# Tuning a nanobody against a Tardiphaga DUF4375 protein

The target, a DUF4375 domain-containing protein from Tardiphaga sp.: MADIAKPGKDPADFDLSLPEDALALVEDFHGEWYNGGFSQLFANWDRTNIVLIPEALRIIGAPEAAPIVEAAIAEFPDDQDDWRDLASKAMLDPASPLGNKLWELNSPLGDLEDAIQQAAEAFELKLSEDEDL

The starting nanobody: QVQLVESGGGLVQAGGSLRLSCAASGSISNIIEEGWYRQAPGKQRELVATIDLLDDLDYADSVKGRFTISRDNAKNTVYLQMNSLKPEDTAVYYCRHLTPTHQEYVDYWGQGTQVTVSS

The site is mostly helical. The nanobody's CDR1 loop meets target N35, Q40 and N44, CDR2 covers target S88, M91 and L92, and CDR3 reaches from target W33 and Y34 to M91 and W103. Numbering is sequential along each chain and follows no antibody scheme.

However plausible they look, all structures and binding effects here are computed, not measured. Each trial mutates the template, meaning the best design so far.

## Trial 1: S29P + E104M

Binder S29 hydrogen-bonds to target N35, while E104 only grazes target W103. The pair comes out far behind in the prediction, with no reliable pose. Proline removes the hydroxyl and constrains the backbone, which may disturb CDR1, although neither mutation is tested alone.

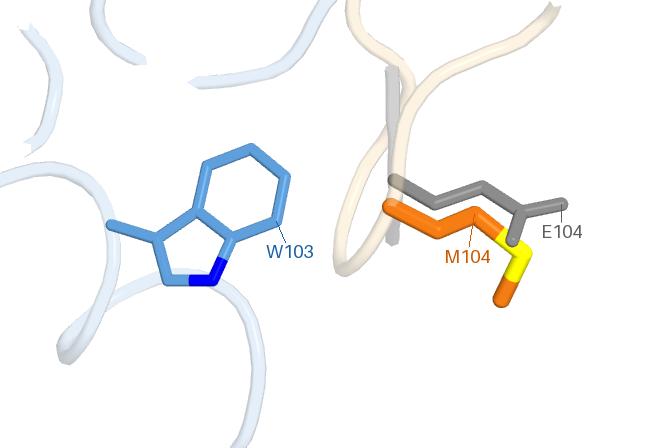
E104M beside target W103, with the old side chain gray, the new one orange and the target blue. Dashes in these pictures mark polar contacts in a single prediction; the discussion ignores those that don't recur across predictions.

## Trial 2: H102N + Y105F

In CDR3, H102 rests on target W33 and Y34 and hydrogen-bonds to Y34 and N106. Binder Y105 bonds to the target M91 backbone and touches M91, P94 and W103. Predicted affinity decreases sharply, and the binder's placement becomes uncertain. Losing the histidine ring, the tyrosine hydroxyl or both could be responsible.

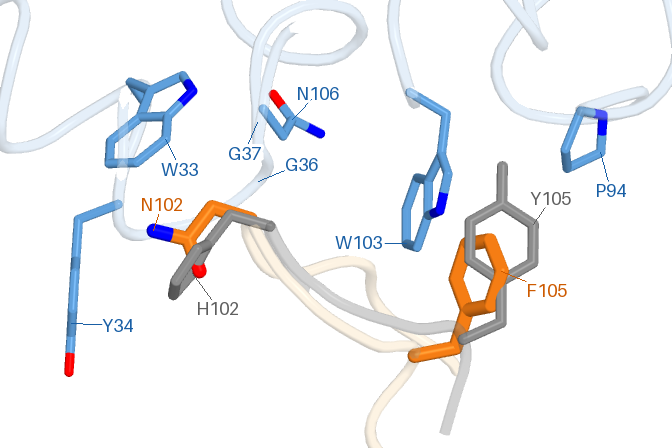
H102N + Y105F among target W33, Y34, P94, W103 and N106.

## Trial 3: N30F + D55G

N30 in CDR1 hydrogen-bonds to target Q40 and N44 and touches M91; D55 in CDR2 has no stable partner. This variant is favored by the calculation, and both mutations enter the template.

F30 gives up those hydrogen bonds and lies against target Q40, A43, N44 and M91, while binder L54 gains contact with target S88. Burying a broad nonpolar ring plausibly repays the lost bonds, though G55 may also contribute.

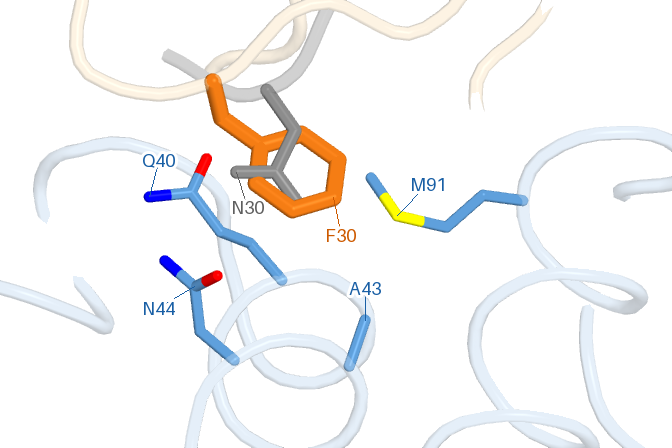
N30F with target Q40, A43, N44 and M91.

## Trial 4: I28P + S29R

Binder I28 makes no lasting contact, and S29 still bonds to target N35. These mutations are predicted to weaken binding greatly. No dependable pose emerges, so a loop strained by proline and a poorly accommodated arginine both remain possible.

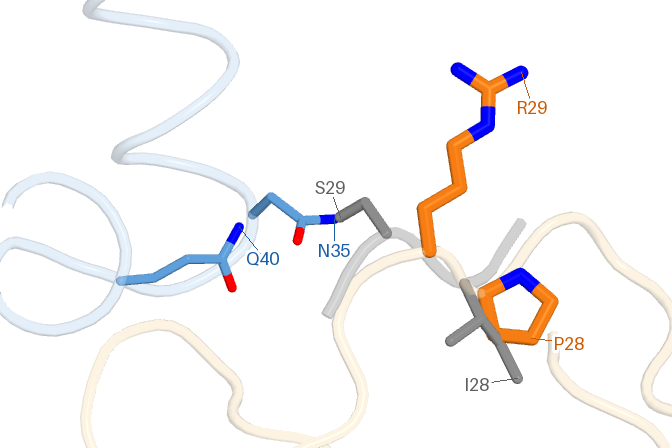
I28P + S29R near target N35 and Q40.

## Trial 5: F30Q + H102S

Two binder rings are replaced: F30, on target Q40, A43, N44 and M91, and H102, on target W33 and Y34. The calculation strongly disfavors the pair and cannot place it with confidence. The polar replacements probably supply too little packing.

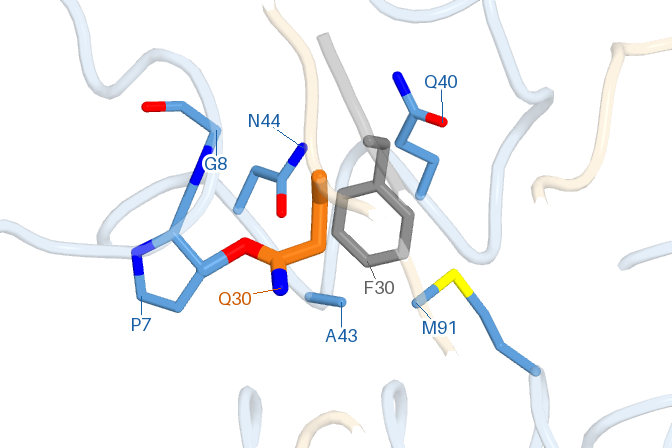
F30Q with target Q40, A43, N44 and M91.

## Trial 6: L53V

L53 in CDR2 nestles against target S88, M91 and L92. Predicted affinity decreases steeply, leaving no convincing pose. Valine is also hydrophobic, but it is shorter and branches nearer the backbone, so this patch seems to need leucine's reach and shape.

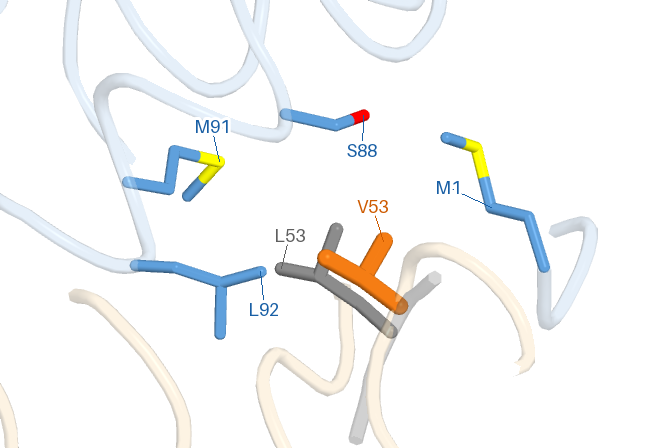
L53V beside target S88, M91 and L92.

## Trial 7: S29R

Binder S29, the partner of target N35, now changes alone. The variant comes out far behind in the prediction, without a trustworthy pose. Arginine therefore does damage even without I28P, perhaps through its charge or length.

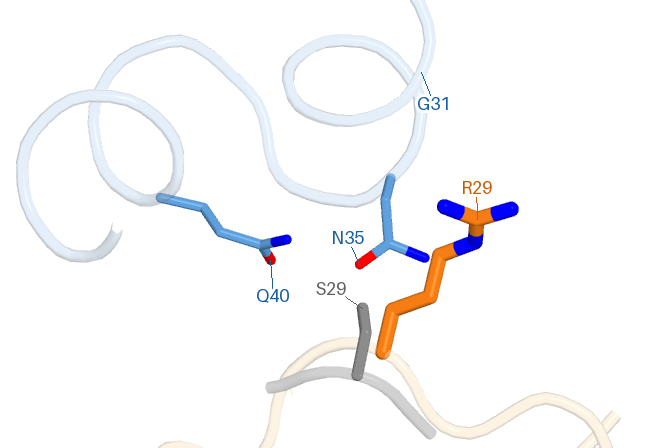
S29R near target G31, N35 and Q40.

## Trial 8: I32P + Y105E

In the template, I32 touches target M91, while Y105 bonds to that residue's backbone and leans on target W103. The pair is predicted to weaken binding severely, and its pose is unresolved. Glutamate may bring charge onto a nonpolar surface, or proline may distort CDR1.

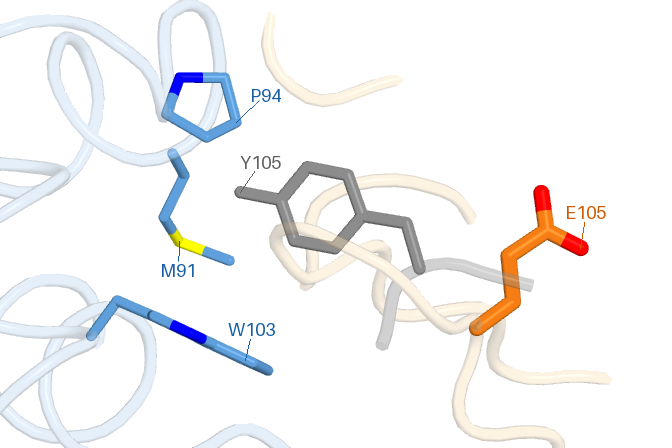
Y105E with target M91, P94 and W103.

## Trial 9: T101Q

T101 in CDR3 only brushes target N35, G36, G37 and W103. Predicted affinity increases greatly, and T101Q joins the template.

Q101 itself merely skims target N35, but the pose shifts. The backbones of binder P100 and H102 gain hydrogen bonds to target N35, and binder Q103 gains one to the target W33 backbone. In exchange, P100 leaves target M91, and H102 loses its contact with target W33 and its bond to Y34. The benefit appears indirect: replacing a β-branched residue may let the loop settle differently.

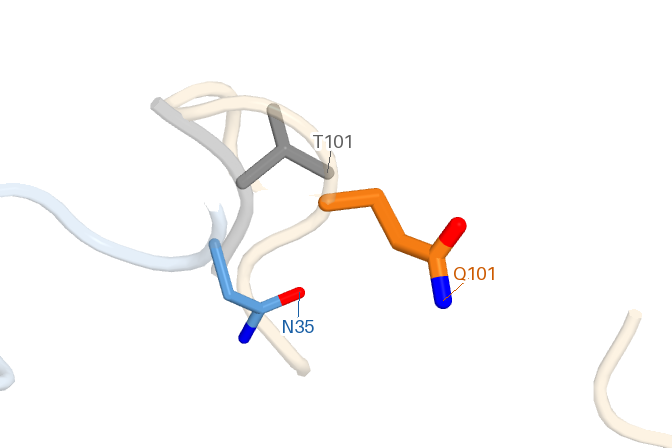
T101Q beside target N35, with the two binders overlaid.

## Trial 10: S29W

Binder S29 retains its bond to target N35 in the shifted pose. With tryptophan, predicted affinity is about unchanged, so the template keeps serine. The ring spreads over target K6, K9, G31, E32 and N35, apparently offsetting the lost bond. Since bulk is tolerated here, arginine's earlier result may reflect repulsion from those lysines.

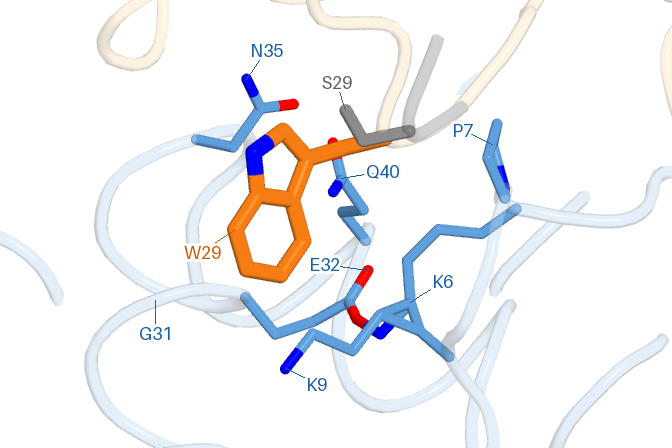
S29W among target K6, K9, G31, E32 and N35.

## Trial 11: I31V + Y105L

Binder I31 has no stable contact, whereas Y105 bonds to the target M91 backbone and rests on M91 and P94. The variant comes out behind in the prediction. Neither new residue holds onto the target, suggesting that leucine lacks the reach and hydroxyl useful here, though I31V may share the cost.

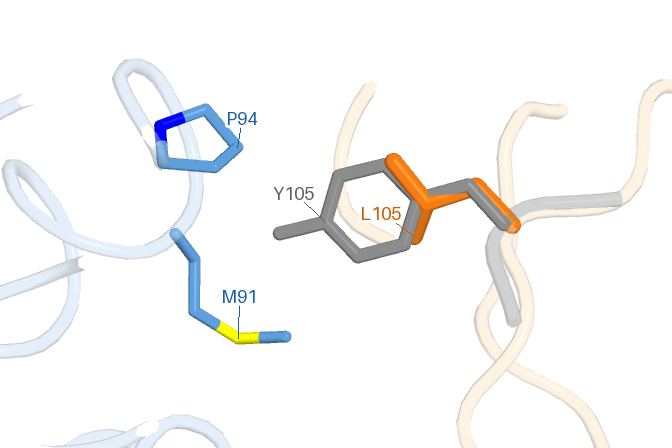
Y105L near target M91 and P94.

## Trial 12: S29G + D52V

Binder S29 bonds to target N35, and D52 in CDR2 lies against target L92. This combination is heavily disfavored by the calculation, which finds no credible pose. Glycine removes the hydroxyl and may loosen CDR1, while valine could alter the shape of CDR2.

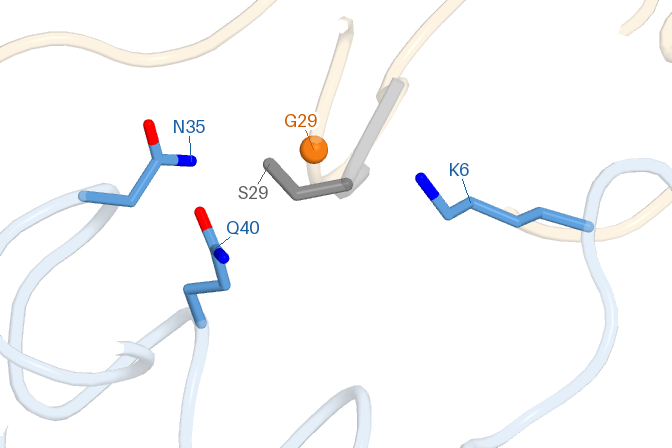
S29G near target K6, N35 and Q40.

## Trial 13: F30T

Binder F30 spans target Q40, A43, N44 and M91. Threonine is predicted to weaken binding greatly, and the complex becomes uncertain. Its short side chain probably cannot cover the same surface.

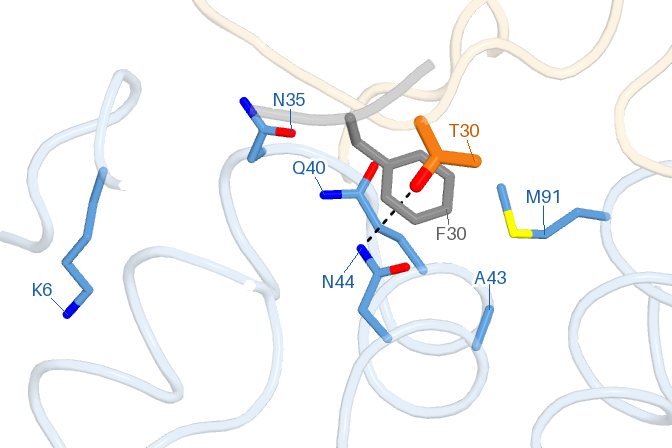
F30T with target Q40, A43, N44 and M91.

## Trial 14: G55R

G55 in CDR2 has no regular target partner. The variant comes out roughly level in the prediction, and the template keeps glycine. Arginine reaches target I4, but this peripheral contact seems to add little.

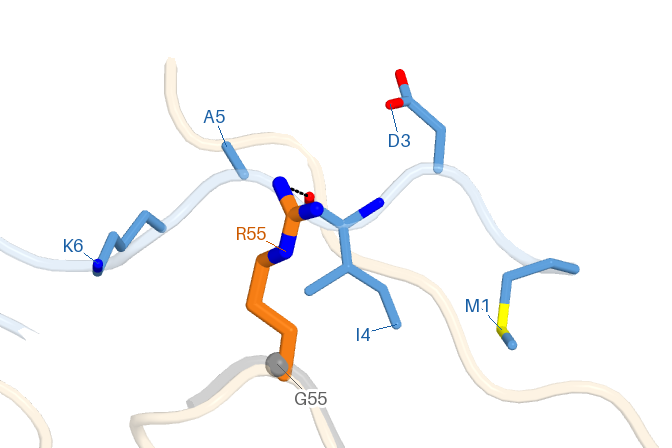
G55R near target D3, I4 and A5.

## Trial 15: I31V + L54K

Binder I31 makes no lasting contact, while L54 lies along a target helix at D85, S88, K89 and L92. Predicted affinity decreases sharply, with no reliable pose. Lysine may sacrifice hydrophobic packing and repel target K89, although its effect is not separated from that of I31V.

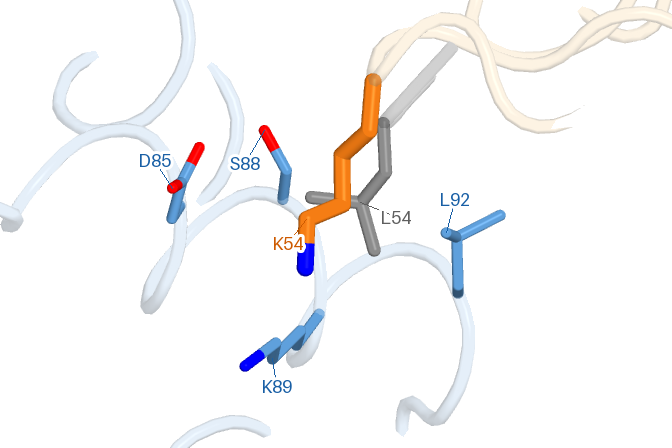
L54K beside target D85, S88, K89 and L92.

## Trial 16: I31Q + H102V

Binder I31 lacks a steady partner; H102 touches target Y34 and pairs backbone to backbone with N35. The calculation strongly disfavors these mutations.

Q31 stays unengaged, while V102 contacts target W33, Y34 and N106. However, binder P100, V102 and Q103 lose their backbone bonds to target N35, and Q103 loses its bond to target W33. CDR3 seems to slip toward its earlier arrangement, with new packing failing to replace the bonds. Either mutation could contribute.

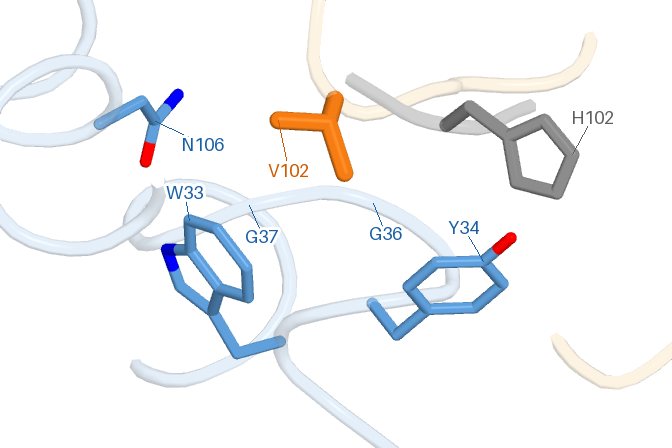
H102V among target W33, Y34 and N106, with the two binders overlaid.

## Trial 17: F30Y

This mutation adds a hydroxyl to binder F30, whose ring contacts target Q40, A43, N44 and M91. The variant comes out far behind in the prediction and has no well-defined pose. The site may lack either room or a hydrogen-bond partner for that hydroxyl.

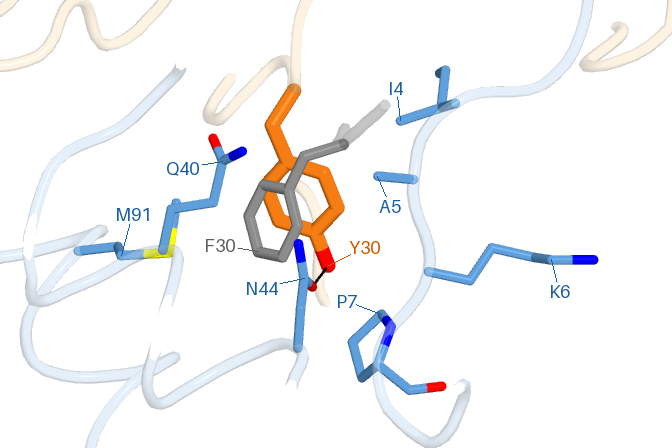
F30Y near target K6, P7, Q40, N44 and M91.

## The final design

The best design carries N30F + D55G + T101Q and comes out far ahead of the start in the prediction, with moderate confidence in its modelled interface.

Its sequence: QVQLVESGGGLVQAGGSLRLSCAASGSISFIIEEGWYRQAPGKQRELVATIDLLGDLDYADSVKGRFTISRDNAKNTVYLQMNSLKPEDTAVYYCRHLTPQHQEYVDYWGQGTQVTVSS

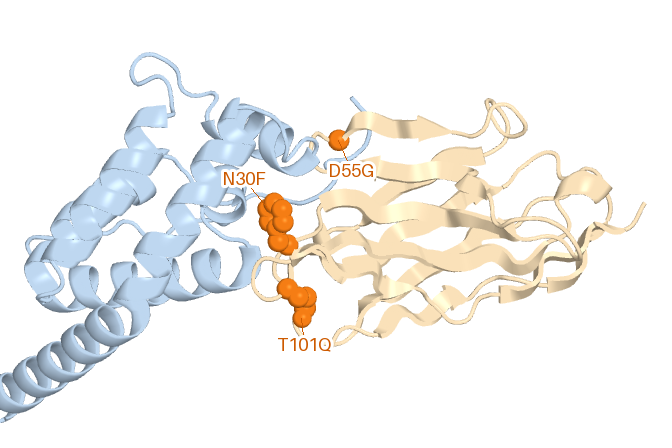
The final complex, with the target pale blue, the binder pale orange and the N30F, D55G and T101Q positions as orange spheres.

## What this target wants

In CDR1, the predictions favor phenylalanine at 30, against target Q40, A43, N44 and M91. Serine at 29 supplies a bond to target N35, though tryptophan does about as well. In CDR2, they favor leucine at 53, and probably 54, on the target helix bearing S88 and L92. Position 55 accepts glycine or arginine.

In CDR3, they favor glutamine at 101, with the neighboring P100, H102 and Q103 backbones bonded to target N35. Histidine at 102 and tyrosine at 105, which bonds to the target M91 backbone, look worth keeping, though both are changed only in paired mutations.

The predictions argue against arginine at 29, threonine or tyrosine at 30, and valine at 53. Less certainly, they also discourage lysine at 54, glutamate or leucine at 105, and prolines in CDR1.